# Substitutions in a nanobody against a Streptomyces deaminase zinc-binding region

The target was the cytidine and deoxycytidylate deaminase zinc-binding region from Streptomyces.

Target sequence: MYAPDRAQDLRWIQRAIDLAALCPPAPGAYSVGAVIVGEDGTELASGYSRATGPREHAEEVALAQLPQDDPRLAGATIYSSLEPCSQRSASRTPCARRILEAGIPRVVIAWREPSLFVDDCVGYEQLVEAGVVVVELPDRVSFVVATIMEGVAMSDSDRSQRVDALLNGLPEALPSPQVRAKLRLAAGLTQQDVADAVGVKRVAVTRWELGQTSPRRPHRENYLRLLKGLADRFPEAAKADEGTPTPASDSRGSG

Starting nanobody, numbered sequentially along the chain: EVQLVESGGGLVQPGGSLTLSCAASGSTFIFGRMAWYRQAPGKKRELVAGIYVKGITTYMDSVKGRFTISRDNAKNSVYLQMNSLRAEDTAVYYCTARETNRERGTFETYWGQGTLVTVSS

Folding the sequences together gives this model.
Amino acid sequence: MYAPDRAQDLRWIQRAIDLAALCPPAPGAYSVGAVIVGEDGTELASGYSRATGPREHAEEVALAQLPQDDPRLAGATIYSSLEPCSQRSASRTPCARRILEAGIPRVVIAWREPSLFVDDCVGYEQLVEAGVVVVELPDRVSFVVATIMEGVAMSDSDRSQRVDALLNGLPEALPSPQVRAKLRLAAGLTQQDVADAVGVKRVAVTRWELGQTSPRRPHRENYLRLLKGLADRFPEAAKADEGTPTPASDSRGSG
Amino acid sequence: EVQLVESGGGLVQPGGSLTLSCAASGSTFIFGRMAWYRQAPGKKRELVAGIYVKGITTYMDSVKGRFTISRDNAKNSVYLQMNSLRAEDTAVYYCTARETNRERGTFETYWGQGTLVTVSS
Repeated sequence: MYAPDRAQDLRWIQRAIDLAALCPPAPGAYSVGAVIVGEDGTELASGYSRATGPREHAEEVALAQLPQDDPRLAGATIYSSLEPCSQRSASRTPCARRILEAGIPRVVIAWREPSLFVDDCVGYEQLVEAGVVVVELPDRVSFVVATIMEGVAMSDSDRSQRVDALLNGLPEALPSPQVRAKLRLAAGLTQQDVADAVGVKRVAVTRWELGQTSPRRPHRENYLRLLKGLADRFPEAAKADEGTPTPASDSRGSG
Repeated sequence: EVQLVESGGGLVQPGGSLTLSCAASGSTFIFGRMAWYRQAPGKKRELVAGIYVKGITTYMDSVKGRFTISRDNAKNSVYLQMNSLRAEDTAVYYCTARETNRERGTFETYWGQGTLVTVSS
């Protein structure tokens, strides 16, 4: 009987991290590795981002090597260097859903992705709520972040956002500063009303709505909850304006 | 001691219907996933359909649109409605239920004894 322990999980997660190094570079894309291990402790399949196509995720590459009805999947563990996605563009099935459809009972991840990079990043929650065992190995996070970021060709702005997510640990993106203000105004609320609800001073809300500062824990979570509730009540105010103003920086391009 | 008991198998003509039932006993918890597998003589066991406690369902391709899996959490039971049956559906059908232990990071799968479905003219 195979009963994976922490040492076995660490060995297999390291294999997934090593596979991430094989990912072809791609602008704005993560480099992720995945391994499916059977109940007997043998590797059934492995994959890495973009191994078989420009938009392929590691988990789906690994799963595609096995029949969906493979009886070995019922006792398998999938190891992934990054939390399986809960949403995808177009009509592609998210990796968290693919894992559920395969009937895989156990998932081990090295990094639970913050929501700042992926809106509504709830792959972990979807798996746990379905009764899948999800094991996090946070002592590998520094190696995982370095590997994922090495494989990504991206703009300085995208890189800055990812660094901010690591430093702040923000699991979900806030609406833009402009949308934050629009939602408050649509609800007839003052900045003081929001400050009282979130537990901050009014000047903090002013700065947040101007984009001058970012909310931090624990206030960020309360603020996000309020803004989501307002967006549900005032959907027109939740829409980003066309041509959202670029933050004033060094826009003094003299001719 | 968790025990799974299947029922509802039998002989049916092609195009007919059957409902398989499986009741779990010896458990005080709701299983995270329940599923039906089948095995025809000389063939490998295969997943037919699965259902999670939150209602997400999965089906093998050859049964989509013909079979429906459902569960009753209060009774700790799972059902498989099989319609438009074909000779290729002939097999022993096994109920499964999965228990997870989040503290240990482990799982255990329980299997029933199986119920025979024969589709024959």

Every structure and every statement about binding here came from computation, not from experimental measurement.

## Variant 1: E108R

What E108R did, basically, was leave predicted binding as it was. In the binder's CDR3, E108 had no steady partner, whereas the arginine lay against target M1. That contact brought no clear advantage, so the starting design remained the template, the best design so far and the base for the next substitution.

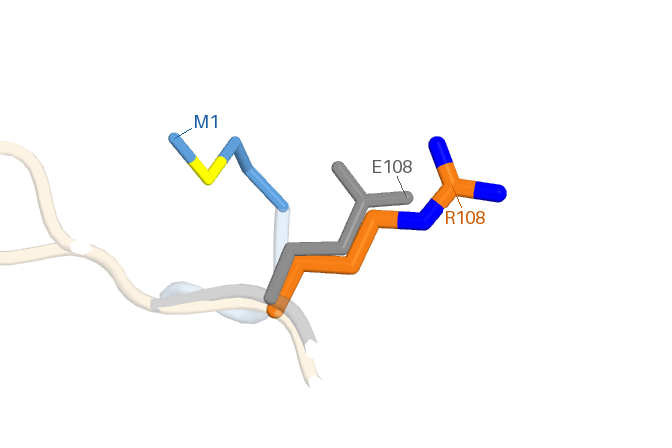
E108R beside target M1, with the old side chain in gray, the new one in orange and the target in blue. Throughout, dashed lines are the polar contacts of just the one model drawn; the description keeps to bonds found in a majority of the models.

## Variant 2: G105W

For G105W, the model indicated impaired binding. The backbone of G105, in CDR3, had hydrogen-bonded to target R106, but with tryptophan there the nanobody could not be placed reliably. A large, rigid ring may have been hard to accommodate beside that bond, and the glycine stayed.

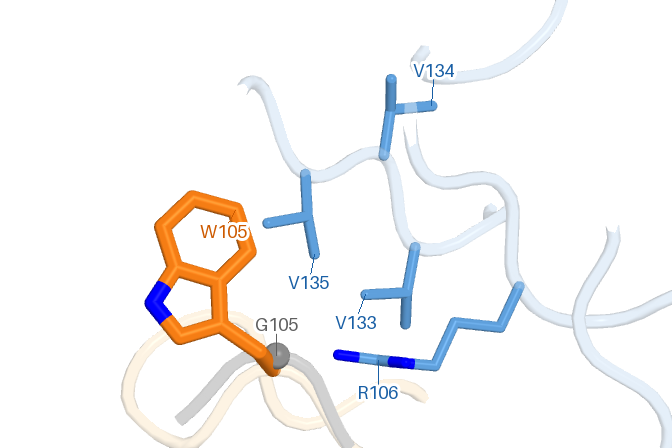
G105W with target R106, V133, V134 and V135.

## Variant 3: T58E + G105Y

The complex bearing T58E + G105Y was predicted to be looser than the template's, and its geometry was uncertain. In the template, CDR2 residue T58 rested on target E101 and binder G105 bonded to target R106. Either a like charge beside E101 or another aromatic ring at 105 could have been responsible, and neither substitution was kept.

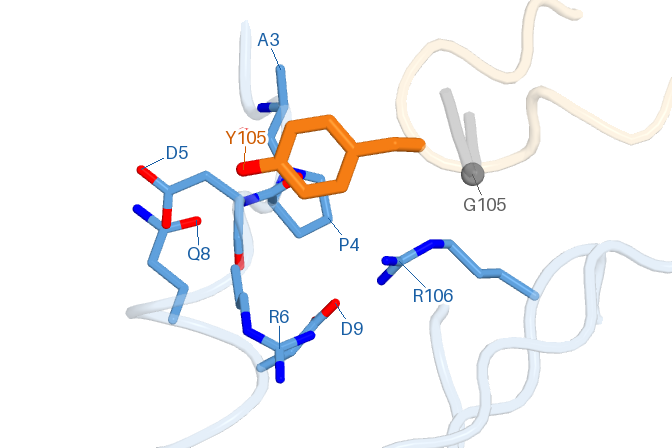
G105Y laid onto the template's pose, with target residues including A3, P4, D5 and R106.

## Variant 4: T100K + F107Y

Had T100K + F107Y been adopted, the target would have been held more weakly, according to the prediction. These CDR3 residues had touched separate patches of the target, T100 at V133 and F107 at G75, P105 and R106. The variant gave no dependable binding mode. A charge beside a valine or a hydroxyl in a snug site could each be costly, but their effects were not separated.

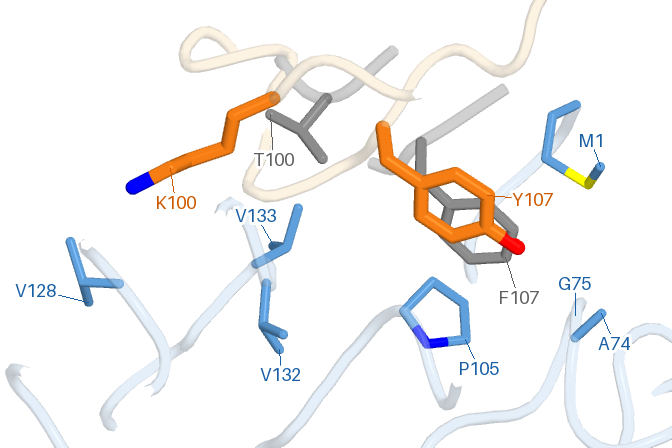
T100K + F107Y with target residues including G75, P105 and V133.

## Variant 5: G32A + T106S

What G32A + T106S did was boost predicted binding. In CDR1, G32 had only grazed target A130 and G131, while alanine, with its added methyl, settled against G131. In CDR3, T106 had brushed target V133, while serine lay against target M1 and A3.

Elsewhere, the backbone of binder T57 gained a hydrogen bond to target R97, binder F107 formed a main-chain bond with target Y2, and binder E108 reached target M1. This suggested a better seating of CDR3 against the target's N-terminus, although neither substitution could be credited alone. Both entered the template.

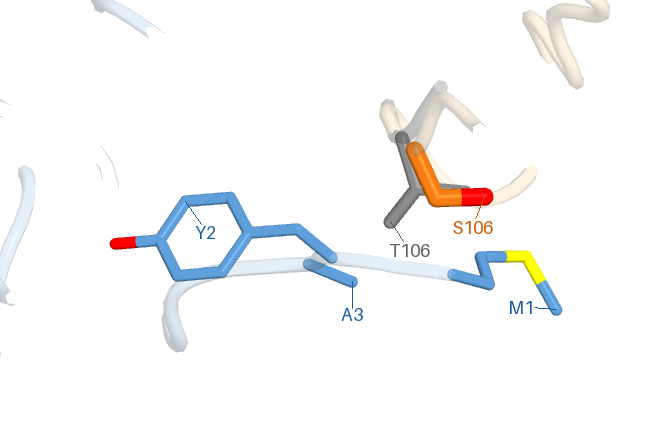
T106S with target M1, Y2 and A3.

## Variant 6: R33G + G105R

The model reported poorer binding for R33G + G105R than for the new template. CDR1 residue R33 had made only glancing contact with target G103, while binder G105 held its backbone bond to target R106. The variant had no trustworthy pose to inspect. Glycine might have loosened CDR1, or the new arginine might have been repelled by target R106. The pair was dropped.

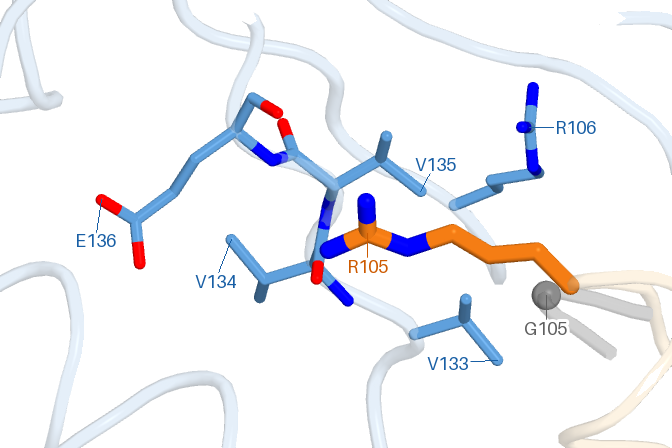
G105R laid onto the template's pose, with target R106 and V133 to E136.

## Variant 7: R98V

With R98V, the modelled complex was far looser than with the template. From the base of CDR3, R98 had hydrogen-bonded to the backbone of target G103 and leaned on target P105. Valine is short and has no side-chain donor, so it presumably could not replace that anchor, though the predicted arrangement was too uncertain to confirm this.

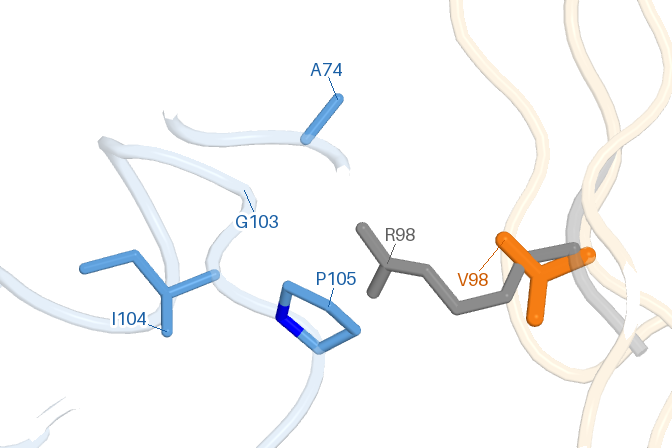
R98V laid onto the template's pose, with target A74, G103, I104 and P105.

## Variant 8: R98M

Adopting R98M would also have weakened the predicted hold on the target. Methionine retains much of arginine's flexible stem, which might suit target P105, but it cannot donate a hydrogen bond to target G103. Again no reliable pose emerged. The smaller penalty than with valine suggested that both reach and the polar head mattered, and R98 stayed.

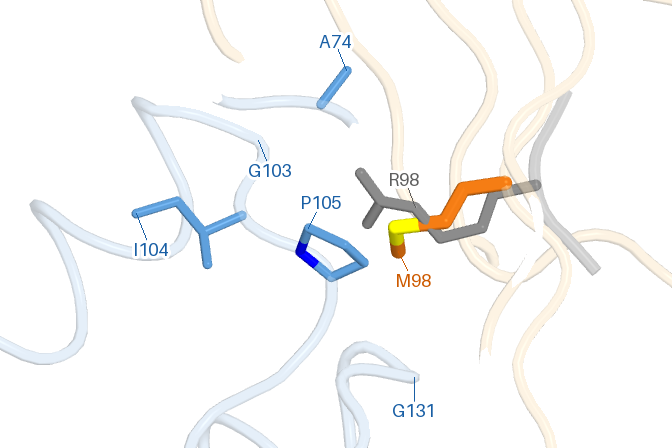
R98M with target A74, G103, I104, P105 and G131.

## Variant 9: I30R + T58S

I30R + T58S basically left computed binding where it was. Position 30, in CDR1, had no lasting target contact as either residue. In CDR2, S58 preserved the packing on target E101 and added a hydrogen bond to its backbone. Binder R33 also closed onto target G103, and binder R102 onto target V128. These extra contacts did not translate into a gain, so the template was unchanged.

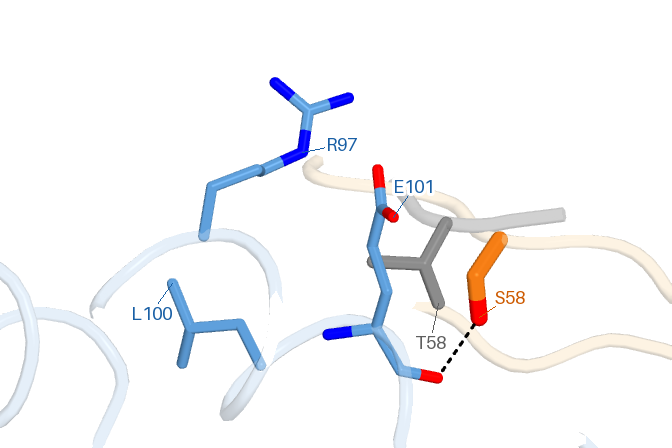
T58S with target R97, L100 and E101.

## Variant 10: T100V

Model output for T100V showed essentially unaltered binding. Valine has nearly the shape of threonine and sat on target V133 as threonine had, suggesting that this CDR3 contact needed no hydroxyl. Nearby, binder R102 gained packing on target V128 and a hydrogen bond to its backbone, without evident benefit. The substitution was not carried forward.

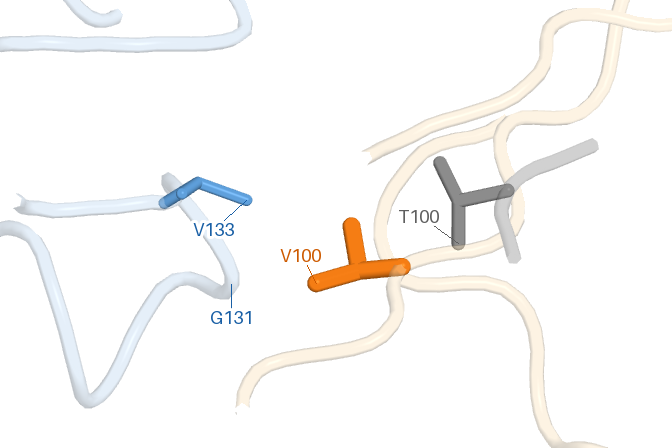
T100V with target G131 and V133.

## Variant 11: G105E

The complex formed with G105E was predicted to be about as tight as the template's. Glutamate kept the backbone bond to target R106 and added contact with target V135. Glycine was therefore not essential here, although the template retained it. A flexible acidic chain beside a target arginine was perhaps easier to accommodate than an aromatic ring or another positive charge.

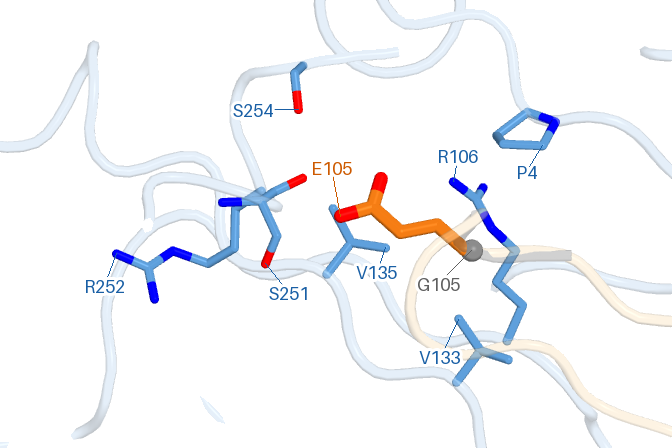
G105E with target residues including P4, R106, V133 and V135.

## Variant 12: R102Q

With R102Q adopted, the target was expected to be held far more tightly. The CDR3 arginine had only skimmed target V128. Glutamine packed against it and hydrogen-bonded to the backbone of target V134, while binder T100 gained a bond to the backbone of target G131.

V134 lies in a strand, and a shorter, neutral amide that can both donate and accept hydrogen bonds plausibly matched its main chain better than arginine did. This variant became the template.

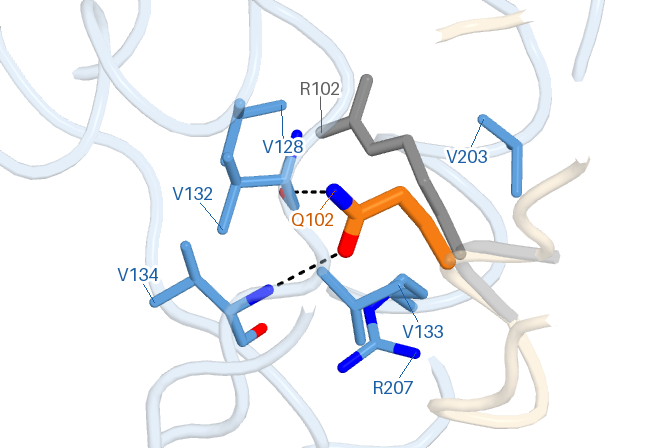
R102Q, with the old binder laid onto the new pose, among target residues including V128, V133 and V134.

## Variant 13: T100V

What T100V did alongside Q102 was leave predicted binding much the same. This time it removed the threonine's hydrogen bond to target G131 while preserving the packing on target V133. That bond thus seemed dispensable, pointing to the glutamine's own contacts as the likelier source of the preceding gain. T100 stayed in the template.

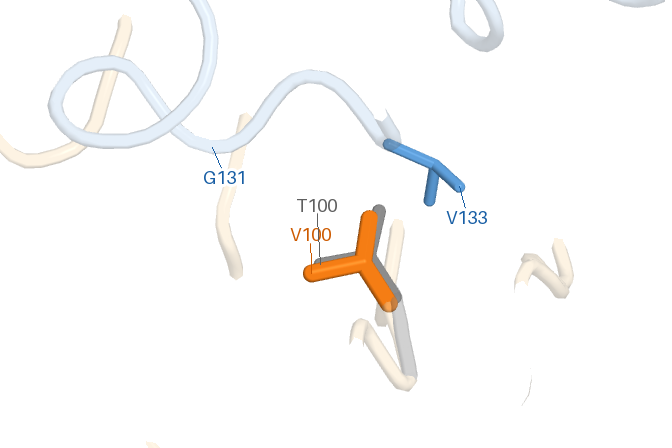
T100V beside target G131 and V133.

## Variant 14: S106V

For S106V, the model returned impaired binding. Valine kept serine's contacts with target M1 and A3 and added Y2, while binder T100 lost its bond to target G131. The contacts did not explain the decline, since losing that bond had just been tolerated. Valine is beta-branched like the original threonine, so branching may have suited this part of CDR3 poorly. Serine was retained.

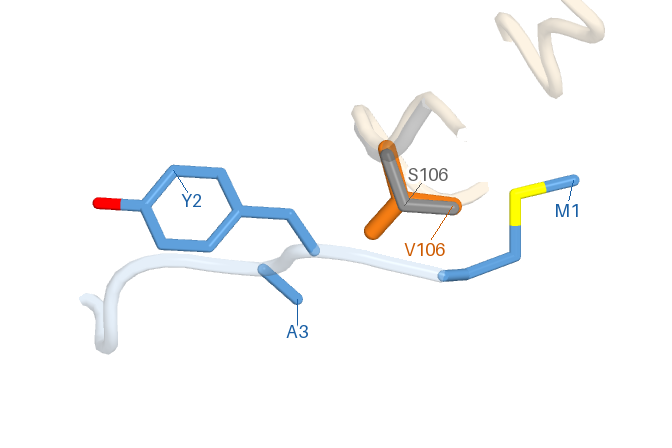
S106V with target M1, Y2 and A3.

## Variant 15: E108R

The complex bearing E108R was now predicted to be tighter than the template's. E108 had packed on target M1 and hydrogen-bonded to its backbone, and arginine kept only the packing. Binder E99 gained contact with M1, while binder S106 left target A3 and binder T100 lost its bond to target G131.

These exchanges offered no obvious explanation. The same substitution had been neutral in the starting design, so its value apparently depended on the intervening changes, perhaps through the seating of CDR3. R108 joined the template.

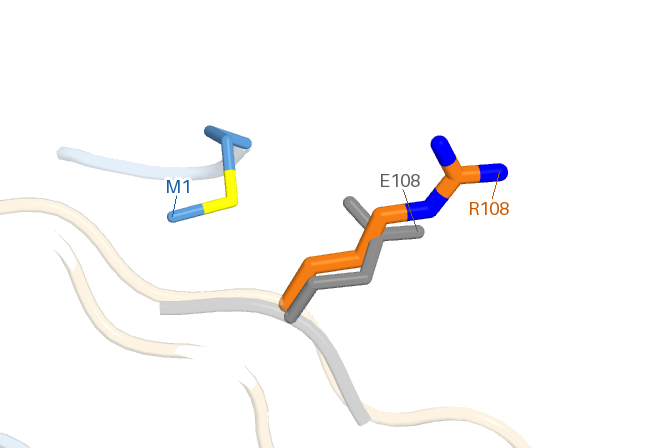
E108R with target M1.

## Variant 16: F107L

What F107L did was sharply reduce predicted binding. In CDR3, F107 had nestled among target Y2, G75, P105 and R106, with a main-chain bond to Y2. Leucine touched only P105. Binder G105 also lost its bond to target R106 and binder E99 its contact with target M1, although binder T100 regained its bond to target G131. Hydrophobicity alone seemed insufficient, and the broad, flat ring probably braced the surrounding loop. F107 stayed.

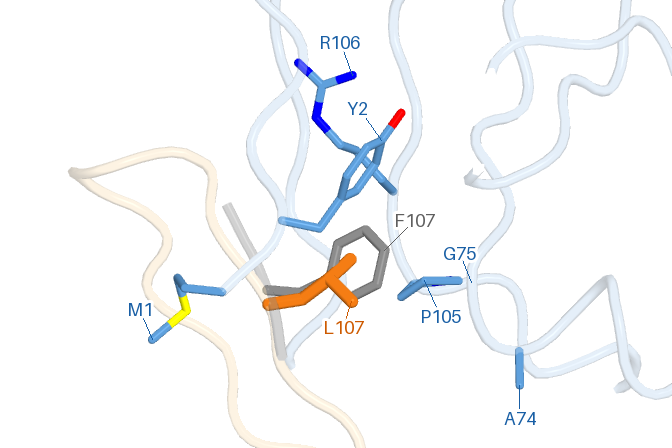
F107L with target M1, Y2, A74, G75, P105 and R106.

## Variant 17: T109E

The model showed no appreciable change in binding for T109E. Both residues, near the end of CDR3, made only marginal contact with target A74, so the added charge probably remained exposed to solvent. Binder I56 picked up packing on target L100, but the template was not replaced.

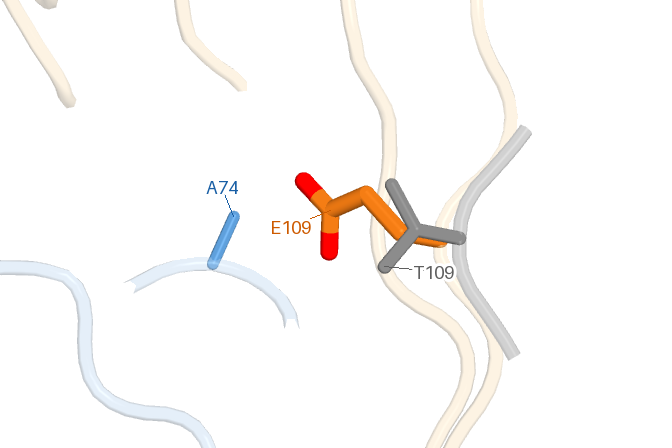
T109E with target A74.

## The final design: G32A + R102Q + T106S + E108R

The best design was variant 15, which had a confidently modelled interface and was predicted to bind far better than the starting nanobody.

Final sequence: EVQLVESGGGLVQPGGSLTLSCAASGSTFIFARMAWYRQAPGKKRELVAGIYVKGITTYMDSVKGRFTISRDNAKNSVYLQMNSLRAEDTAVYYCTARETNQERGSFRTYWGQGTLVTVSS

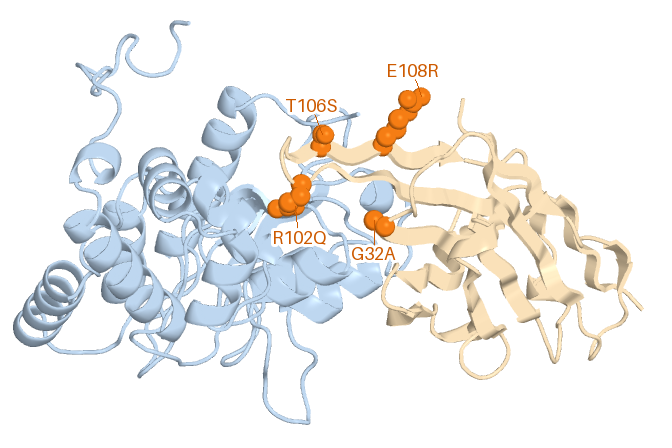
The final complex, with the target in pale blue, the binder in pale orange and the side chains changed by G32A + R102Q + T106S + E108R as orange spheres.

## What the target wanted from a binder

The predictions favored a CDR3 that combined close packing with hydrogen bonds to the target's main chain. Three binder positions stood out: arginine at 98, reaching target G103 and P105; glutamine at 102, bonding to the strand at target V134; and phenylalanine at 107, lying among target Y2, G75, P105 and R106.

Alanine at binder position 32 and serine at 106 were favored as a pair, and arginine at 108 helped only in the later template. Binder Y52, against target L100 and A130, and framework residues Y37, R45, E46 and L47, around target D69 and P71, extended the interface, but their importance went untested. The binder tolerated valine at 100, glutamate at 105 or 109, and I30R + T58S.

The predictions disfavored aliphatic replacements for binder R98 or F107, tryptophan at 105 and valine at 106. Tyrosine or arginine at 105, like R33G, T58E, T100K and F107Y, appeared only in pairs that fared worse and could not be judged individually. Extra contacts alone were a poor guide, and the predictions favored keeping the arginine and aromatic anchors while matching a neutral amide to the target's exposed strand.